The target was human interleukin-18.

Target sequence: YFGKLESKLSVIRNLNDQVLFIDQGNRPLFEDMTDSDCRDNAPRTIFIISMYKDSQPRGMAVTISVKCEKISTLSCENKIISFKEMNPPDNIKDTKSDIIFFQRSVPGHDNKMQFESSSYEGYFLACEKERDLFKLILKKEDELGDRSIMFTVQNED

Starting minibinder: NLEKEFEEMMEQLRENFEKNIKKIKSEKLRERIYEYFEETYKELLEAAEEAGEVTEYHLQQVKMVADFFKDILRLQ

Here is the predicted structure of the unmutated complex.
Amino acid sequence: YFGKLESKLSVIRNLNDQVLFIDQGNRPLFEDMTDSDCRDNAPRTIFIISMYKDSQPRGMAVTISVKCEKISTLSCENKIISFKEMNPPDNIKDTKSDIIFFQRSVPGHDNKMQFESSSYEGYFLACEKERDLFKLILKKEDELGDRSIMFTVQNED
Amino acid sequence: NLEKEFEEMMEQLRENFEKNIKKIKSEKLRERIYEYFEETYKELLEAAEEAGEVTEYHLQQVKMVADFFKDILRLQ
Repeated sequence: YFGKLESKLSVIRNLNDQVLFIDQGNRPLFEDMTDSDCRDNAPRTIFIISMYKDSQPRGMAVTISVKCEKISTLSCENKIISFKEMNPPDNIKDTKSDIIFFQRSVPGHDNKMQFESSSYEGYFLACEKERDLFKLILKKEDELGDRSIMFTVQNED
Repeated sequence: NLEKEFEEMMEQLRENFEKNIKKIKSEKLRERIYEYFEETYKELLEAAEEAGEVTEYHLQQVKMVADFFKDILRLQ
């Protein structure tokens, strides 16, 4: 069971300070941006992180959404990262969901965050370079200290 | 001795939560997080009762919950 508690607006960056954004095709990508570029590309760079009460304390249960004209919510259905057109629901009755991730601080690094899939244990949001693109993917963690699954989250007013 | 340590850790867990929850400005959010904490606190007690004894597993669970709520409150 997940029950929505609060939502905040955030900018999400990988550990190379590249900014997460949604391109014109609704693909989640990372790109180098100045603070001015990040502001100019809003709302595609502003994510709604909604926190949920969880029946099992496994980490801070969150959904990650973006609002361009309609609200889309990040999903890891079938281990494939995509944004689906849906509002973050007020309640989710299951103990796992393709739209719920557990946000945790990296041990020893309070300012670095990991996001584990509630549906696929041991799978995390990660930044992966494919050709010239830096993509948000779902990746199985197979070694400690993997920087590709670590992010910073900057709250916006 | 484990039972005494468990009781002390549970008391410390609540004391730290009560201190940190005051930093949350939204009364509605405070109430929701407090309710979440109370449910979790009750579950920790019930797990030890159902086992019939306090073990190191139960102490580890209290520590994990303490770190969990510390993080939740810090990120608000």

None of these binders was made or assayed; all structures and binding effects are predictions.

## Mutant 1

Per the model, R32I/V65M/R74N moved binding downward from the starting design, which remained the current lead. Binder Arg32 had packed against target Leu5 and hydrogen-bonded to its backbone, Arg74 had bonded to target Ser105 and Asp110, and Val65 had grazed target Pro57. Losing the arginines' bonds may have hurt, but the mutant could not be placed reliably.

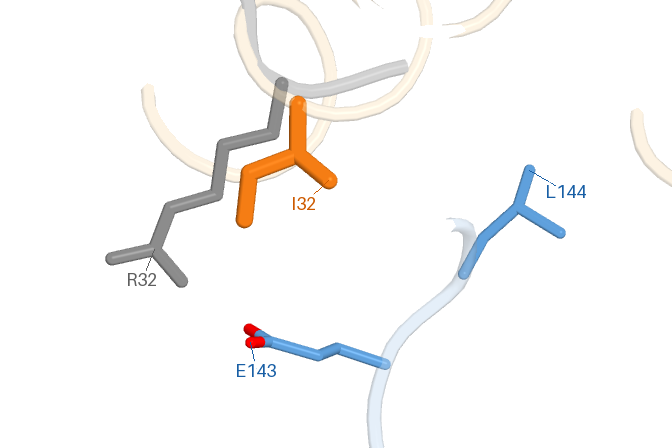
R32I near target Glu143 and Leu144, with the old binder overlaid on the new pose (old side chain gray, new orange, target blue). In every panel, a dashed line is a polar contact in that particular model; the text follows the consensus of the predictions, so the two can differ.

## Mutant 2

When T40L/M64R/F68W was introduced, the predicted verdict was no change, and the lead stood. Binder Phe68 had rested on target Pro57 and Gly59, Thr40 had brushed that proline, and Met64 had lacked a steady partner. The new pose was too uncertain to show what the larger side chains did.

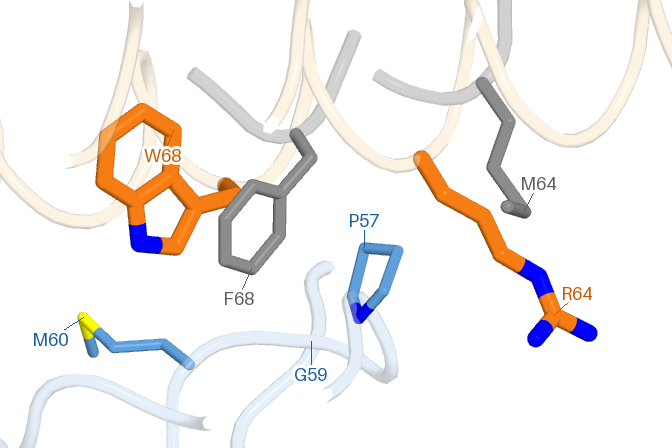
F68W and M64R beside target Pro57, Gly59 and Met60.

## Mutant 3

After R32L/D71Q/Q76Y, the binder likely bound as before, and the substitutions were dropped. Leu32 lost the hydrogen bond to target Leu5, while Gln71 traded a bond to target Ser105 for packing on Met113. The binder's terminal Tyr76 lay across target Glu6, Ser7, Lys8 and Met51. The pose shifted, and new packing may have offset the lost bonds.

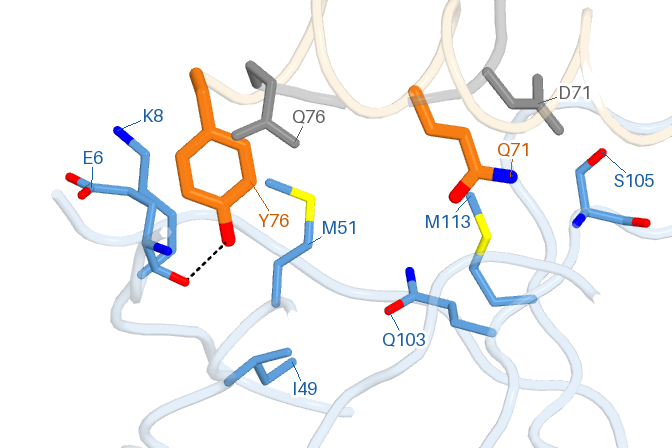
Q76Y and D71Q with target Glu6, Lys8, Met51, Ser105 and Met113.

## Mutant 4

The predicted affinity of L29I/D71M/Q76E sank below the current lead's. Binder Leu29 had packed on target Leu5 and Glu6, Asp71 had bonded to target Ser105, and Gln76 had met target Lys8 and Met51. Without a dependable pose, the loss could not be traced to any one site.

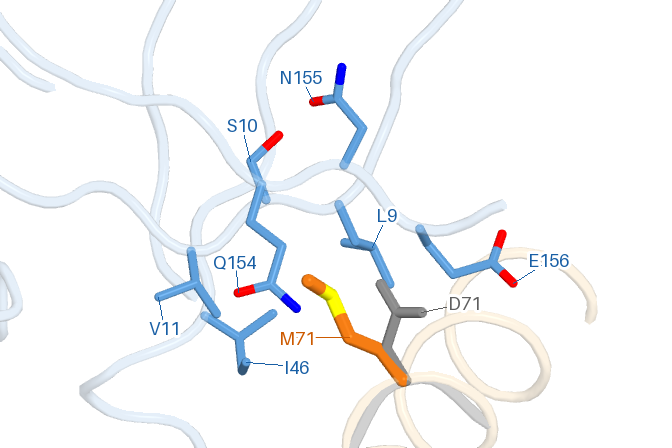
D71M near target Leu9, Val11 and Asn155, with the old binder overlaid on the new pose.

## Mutant 5

For L75F, the computed verdict was a large gain, making it the current lead. On the binder's third helix, Leu75 had touched target Met60 and Met113. Phe75 kept Met60 and reached target Glu6, Ser7, Lys8, Ile49 and Met51, while its backbone took over the bond to Lys8 from binder Gln76. The broad ring probably covered this partly hydrophobic patch of strands more fully than leucine could.

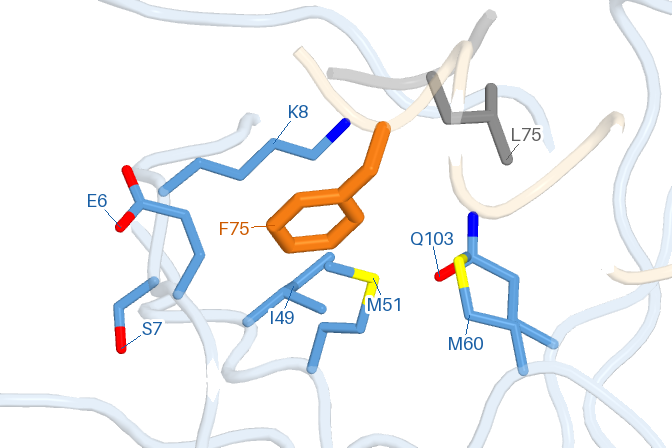
L75F among target Glu6, Ser7, Lys8, Ile49, Met51 and Met60.

## Mutant 6

With R32A/Y36L/D71L/R74K included, the binder was expected to underperform the current lead by far. All four original residues had made hydrogen bonds: Arg32 to the target backbone at Lys4 and Leu5, Tyr36 to that at Asp54, and both Asp71 and Arg74 to target Ser105. Disturbing so many together may have unseated the binder, though no trustworthy pose emerged.

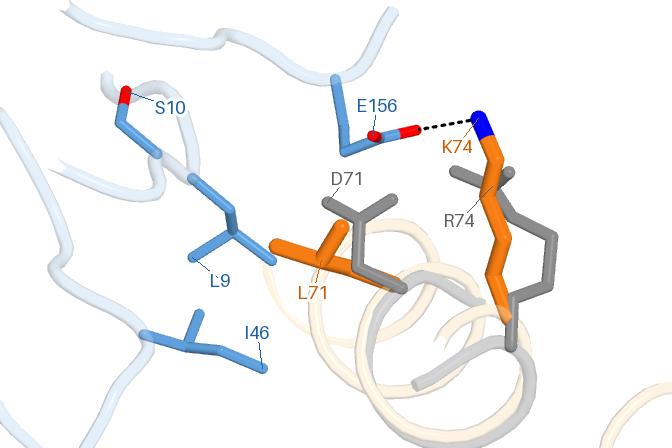
D71L and R74K near target Leu9, Ser10, Ile46 and Glu156, with the old binder overlaid on the new pose.

## Mutant 7

Per the model, T40Y/F68I/K70R/D71L moved binding upward, and this mutant became the lead. On the second helix, Tyr40 kept threonine's contact with target Pro57 and added hydrogen bonds to the backbone of Asp54 and Gln56. Binder Ile68 covered the same residues as phenylalanine had, and Arg70 retained the salt bridge to target Asp110 while adding a bond to Ser105.

Binder Leu71 gave up aspartate's bonds to that serine but packed against target Met60, Gln103, Arg104 and Met113. A nonpolar residue plausibly suited these methionines, with binder Arg70 and Asp67 now satisfying the serine, but no substitution was tried alone.

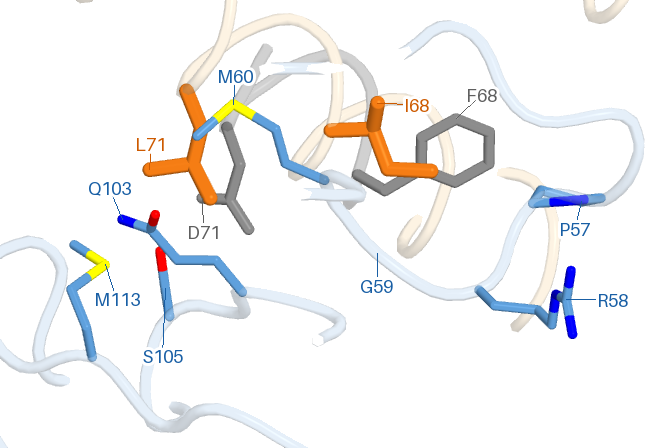
D71L and F68I with target Pro57, Gly59, Met60, Gln103 and Met113.

## Mutant 8

Introducing Y34E/I72M/R74Q left predicted binding about level, so the lead stayed. Binder Ile72 had packed on target Met51 and Met60; methionine exchanged Met60 for Leu5. Binder position 34 made no lasting contact either way, and Gln74 lost only a glancing touch on target Asp110 and Asn111. Contacts seemed mainly to have been redistributed.

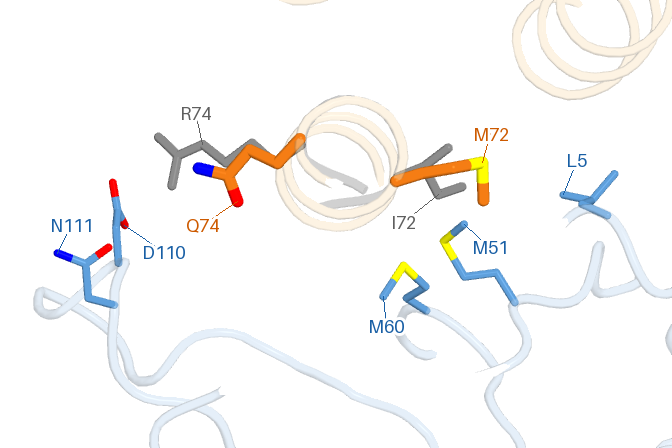
I72M and R74Q with target Leu5, Met51, Met60, Asp110 and Asn111.

## Mutant 9

After M64L, the binder was predicted to bind far more loosely than the current lead. Met64, on the third helix, had lain against target Pro57, Arg58 and Arg104, whereas leucine reached only the first two. A longer, unbranched chain may have followed this surface better, although the modest contact changes hardly explained so large a loss.

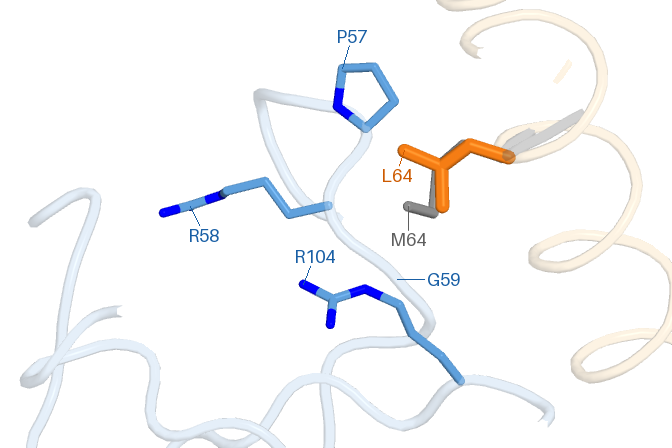
M64L beside target Pro57, Arg58, Gly59 and Arg104.

## Mutant 10

The Y36D mutant's modelled affinity fell far below the current lead's. Binder Tyr36 had packed on target Leu5 and Lys53 and bonded to the backbone of Asp54; aspartate kept only Lys53. Despite that lysine's positive charge, a short carboxylate may have been costly to strip of water and hold near target Asp54.

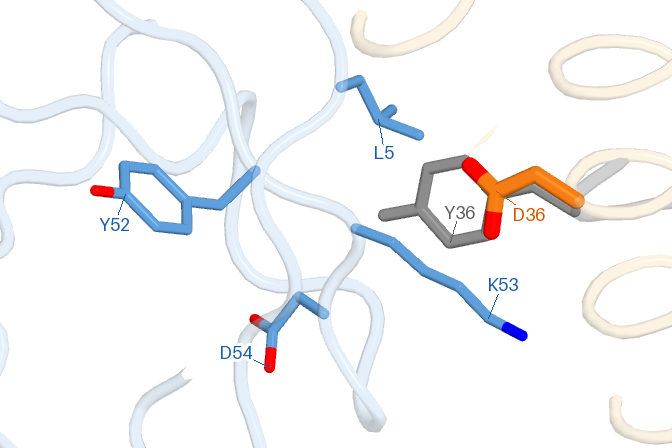
Y36D beside target Leu5, Tyr52, Lys53 and Asp54.

## Mutant 11

For N16D/E43L/I72M, the computed verdict was a gain, and all three were carried forward. Binder Met72 now reached target Leu5 while keeping both Met51 and Met60. Binder position 43 shed its charge and grazed target Pro57 instead of Ser55, and position 16 stayed out of contact. Broader nonpolar packing may have helped, but I72M had also appeared in the neutral mutant 8 and could not take sole credit.

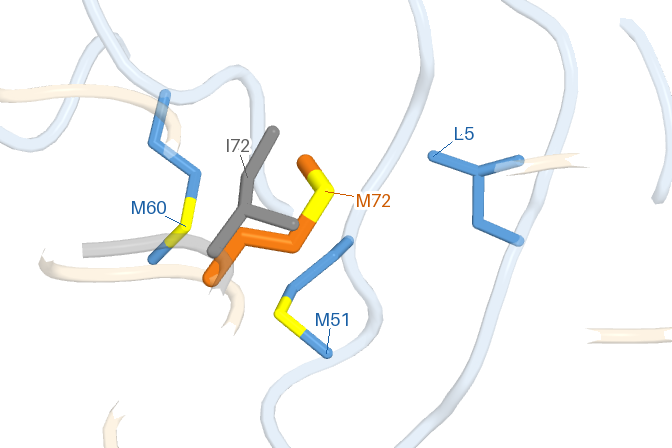
I72M with target Leu5, Met51 and Met60.

## Mutant 12

With L43E/M64L/M72I included, the binder was expected to trail the current lead by a wide margin. This reversed two recent substitutions, including the methionine spanning target Leu5, Met51 and Met60. The pose was unresolved, but M64L, damaging on its own earlier, probably contributed.

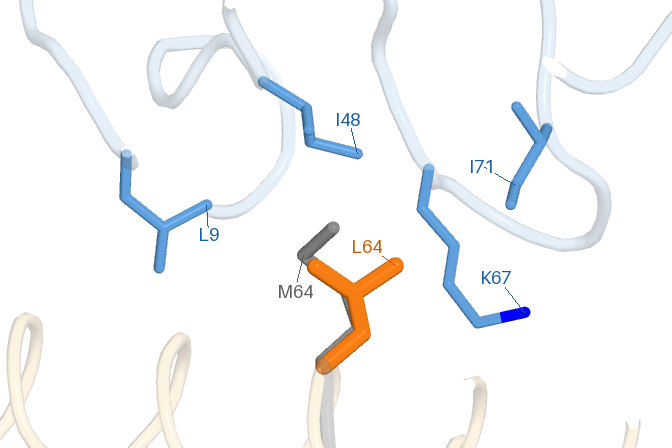
M64L near target Leu9, Ile48, Lys67 and Ile71, with the old binder overlaid on the new pose.

## Mutant 13

Per the model, E8R/I21V/Y36L moved binding slightly upward, giving a new lead. Positions 8 and 21, on the binder's first helix, had no steady target partners. Like aspartate before it, Leu36 kept only target Lys53, suggesting that Y36D had suffered more from its charge than from the missing hydrogen bond. Binder Met64 also lost target Arg104, so that contact appeared dispensable. The contacts did not explain the small gain.

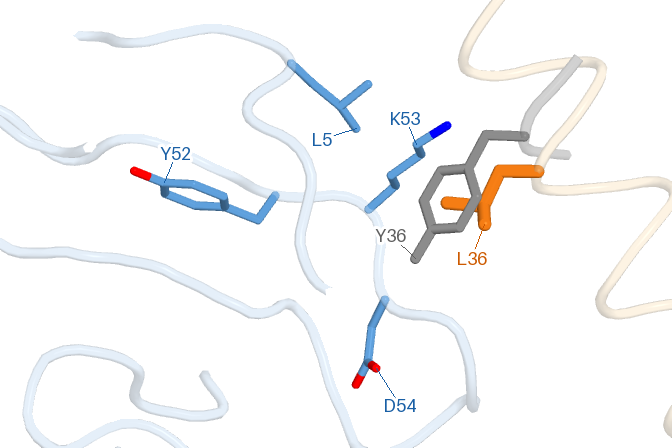
Y36L beside target Leu5, Tyr52, Lys53 and Asp54.

## Mutant 14

When D67L/L71E/M72I/F75W was introduced, the predicted verdict was severe impairment relative to the current lead. Binder Leu67 lacked aspartate's polar group for bonding to target Ser105, and Glu71 put a charge where leucine had met target Met60 and Met113. In the binder, Ile72 also shortened the side chain's reach, and Trp75 may have been too bulky. Lacking a reliable pose, these explanations remained conjecture.

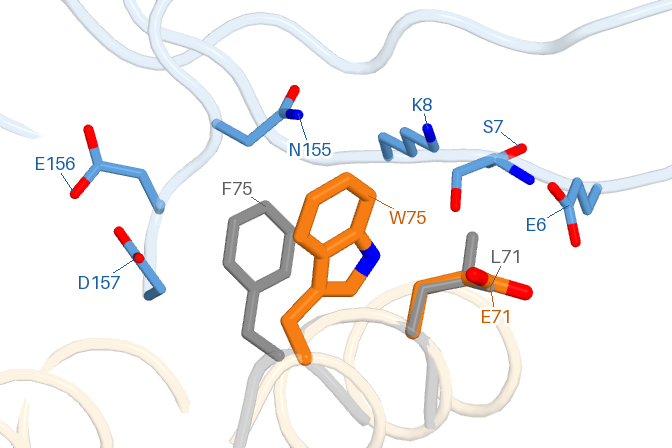
F75W and L71E near target Glu6, Lys8 and Asn155, with the old binder overlaid on the new pose.

## What the target favored

The best design was mutant 13, predicted to bind far better than the start, with E8R/N16D/I21V/Y36L/T40Y/E43L/F68I/K70R/D71L/I72M/L75F.

Final sequence: NLEKEFERMMEQLREDFEKNVKKIKSEKLRERIYELFEEYYKLLLEAAEEAGEVTEYHLQQVKMVADIFRLMLRFQ

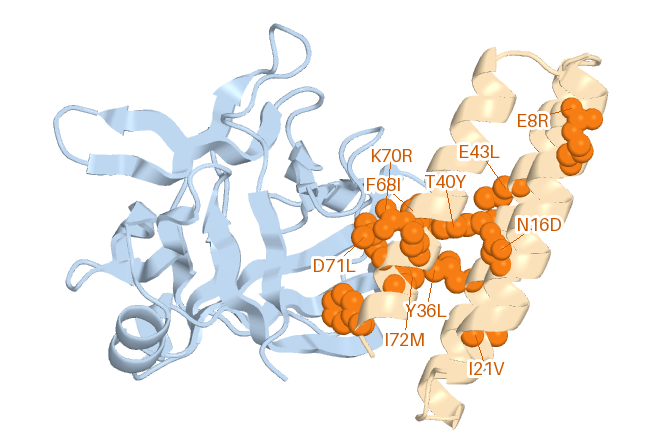
The final complex, with the target pale blue, the binder pale orange and the side chains that differ from the start as orange spheres.

The predictions favored a nonpolar face on the binder's third helix. Single substitutions supported phenylalanine at 75, against target Ile49, Met51 and Met60, and methionine over leucine at 64, against target Pro57 and Arg58. Binder Ile68, Leu71 and Met72 completed this face, though their support came only from combinations.

Around it, the favored designs placed hydrogen-bonding side chains: binder Arg32 and Tyr40 to the target backbone, Asp67 to target Ser105, and Arg70 to target Ser105 and Asp110. Binder position 36 accepted tyrosine or leucine. The predictions argued against aspartate at 36 and leucine at 64 and, less certainly, against glutamate at 71, tryptophan at 75 and removing several hydrogen bonds without replacing them.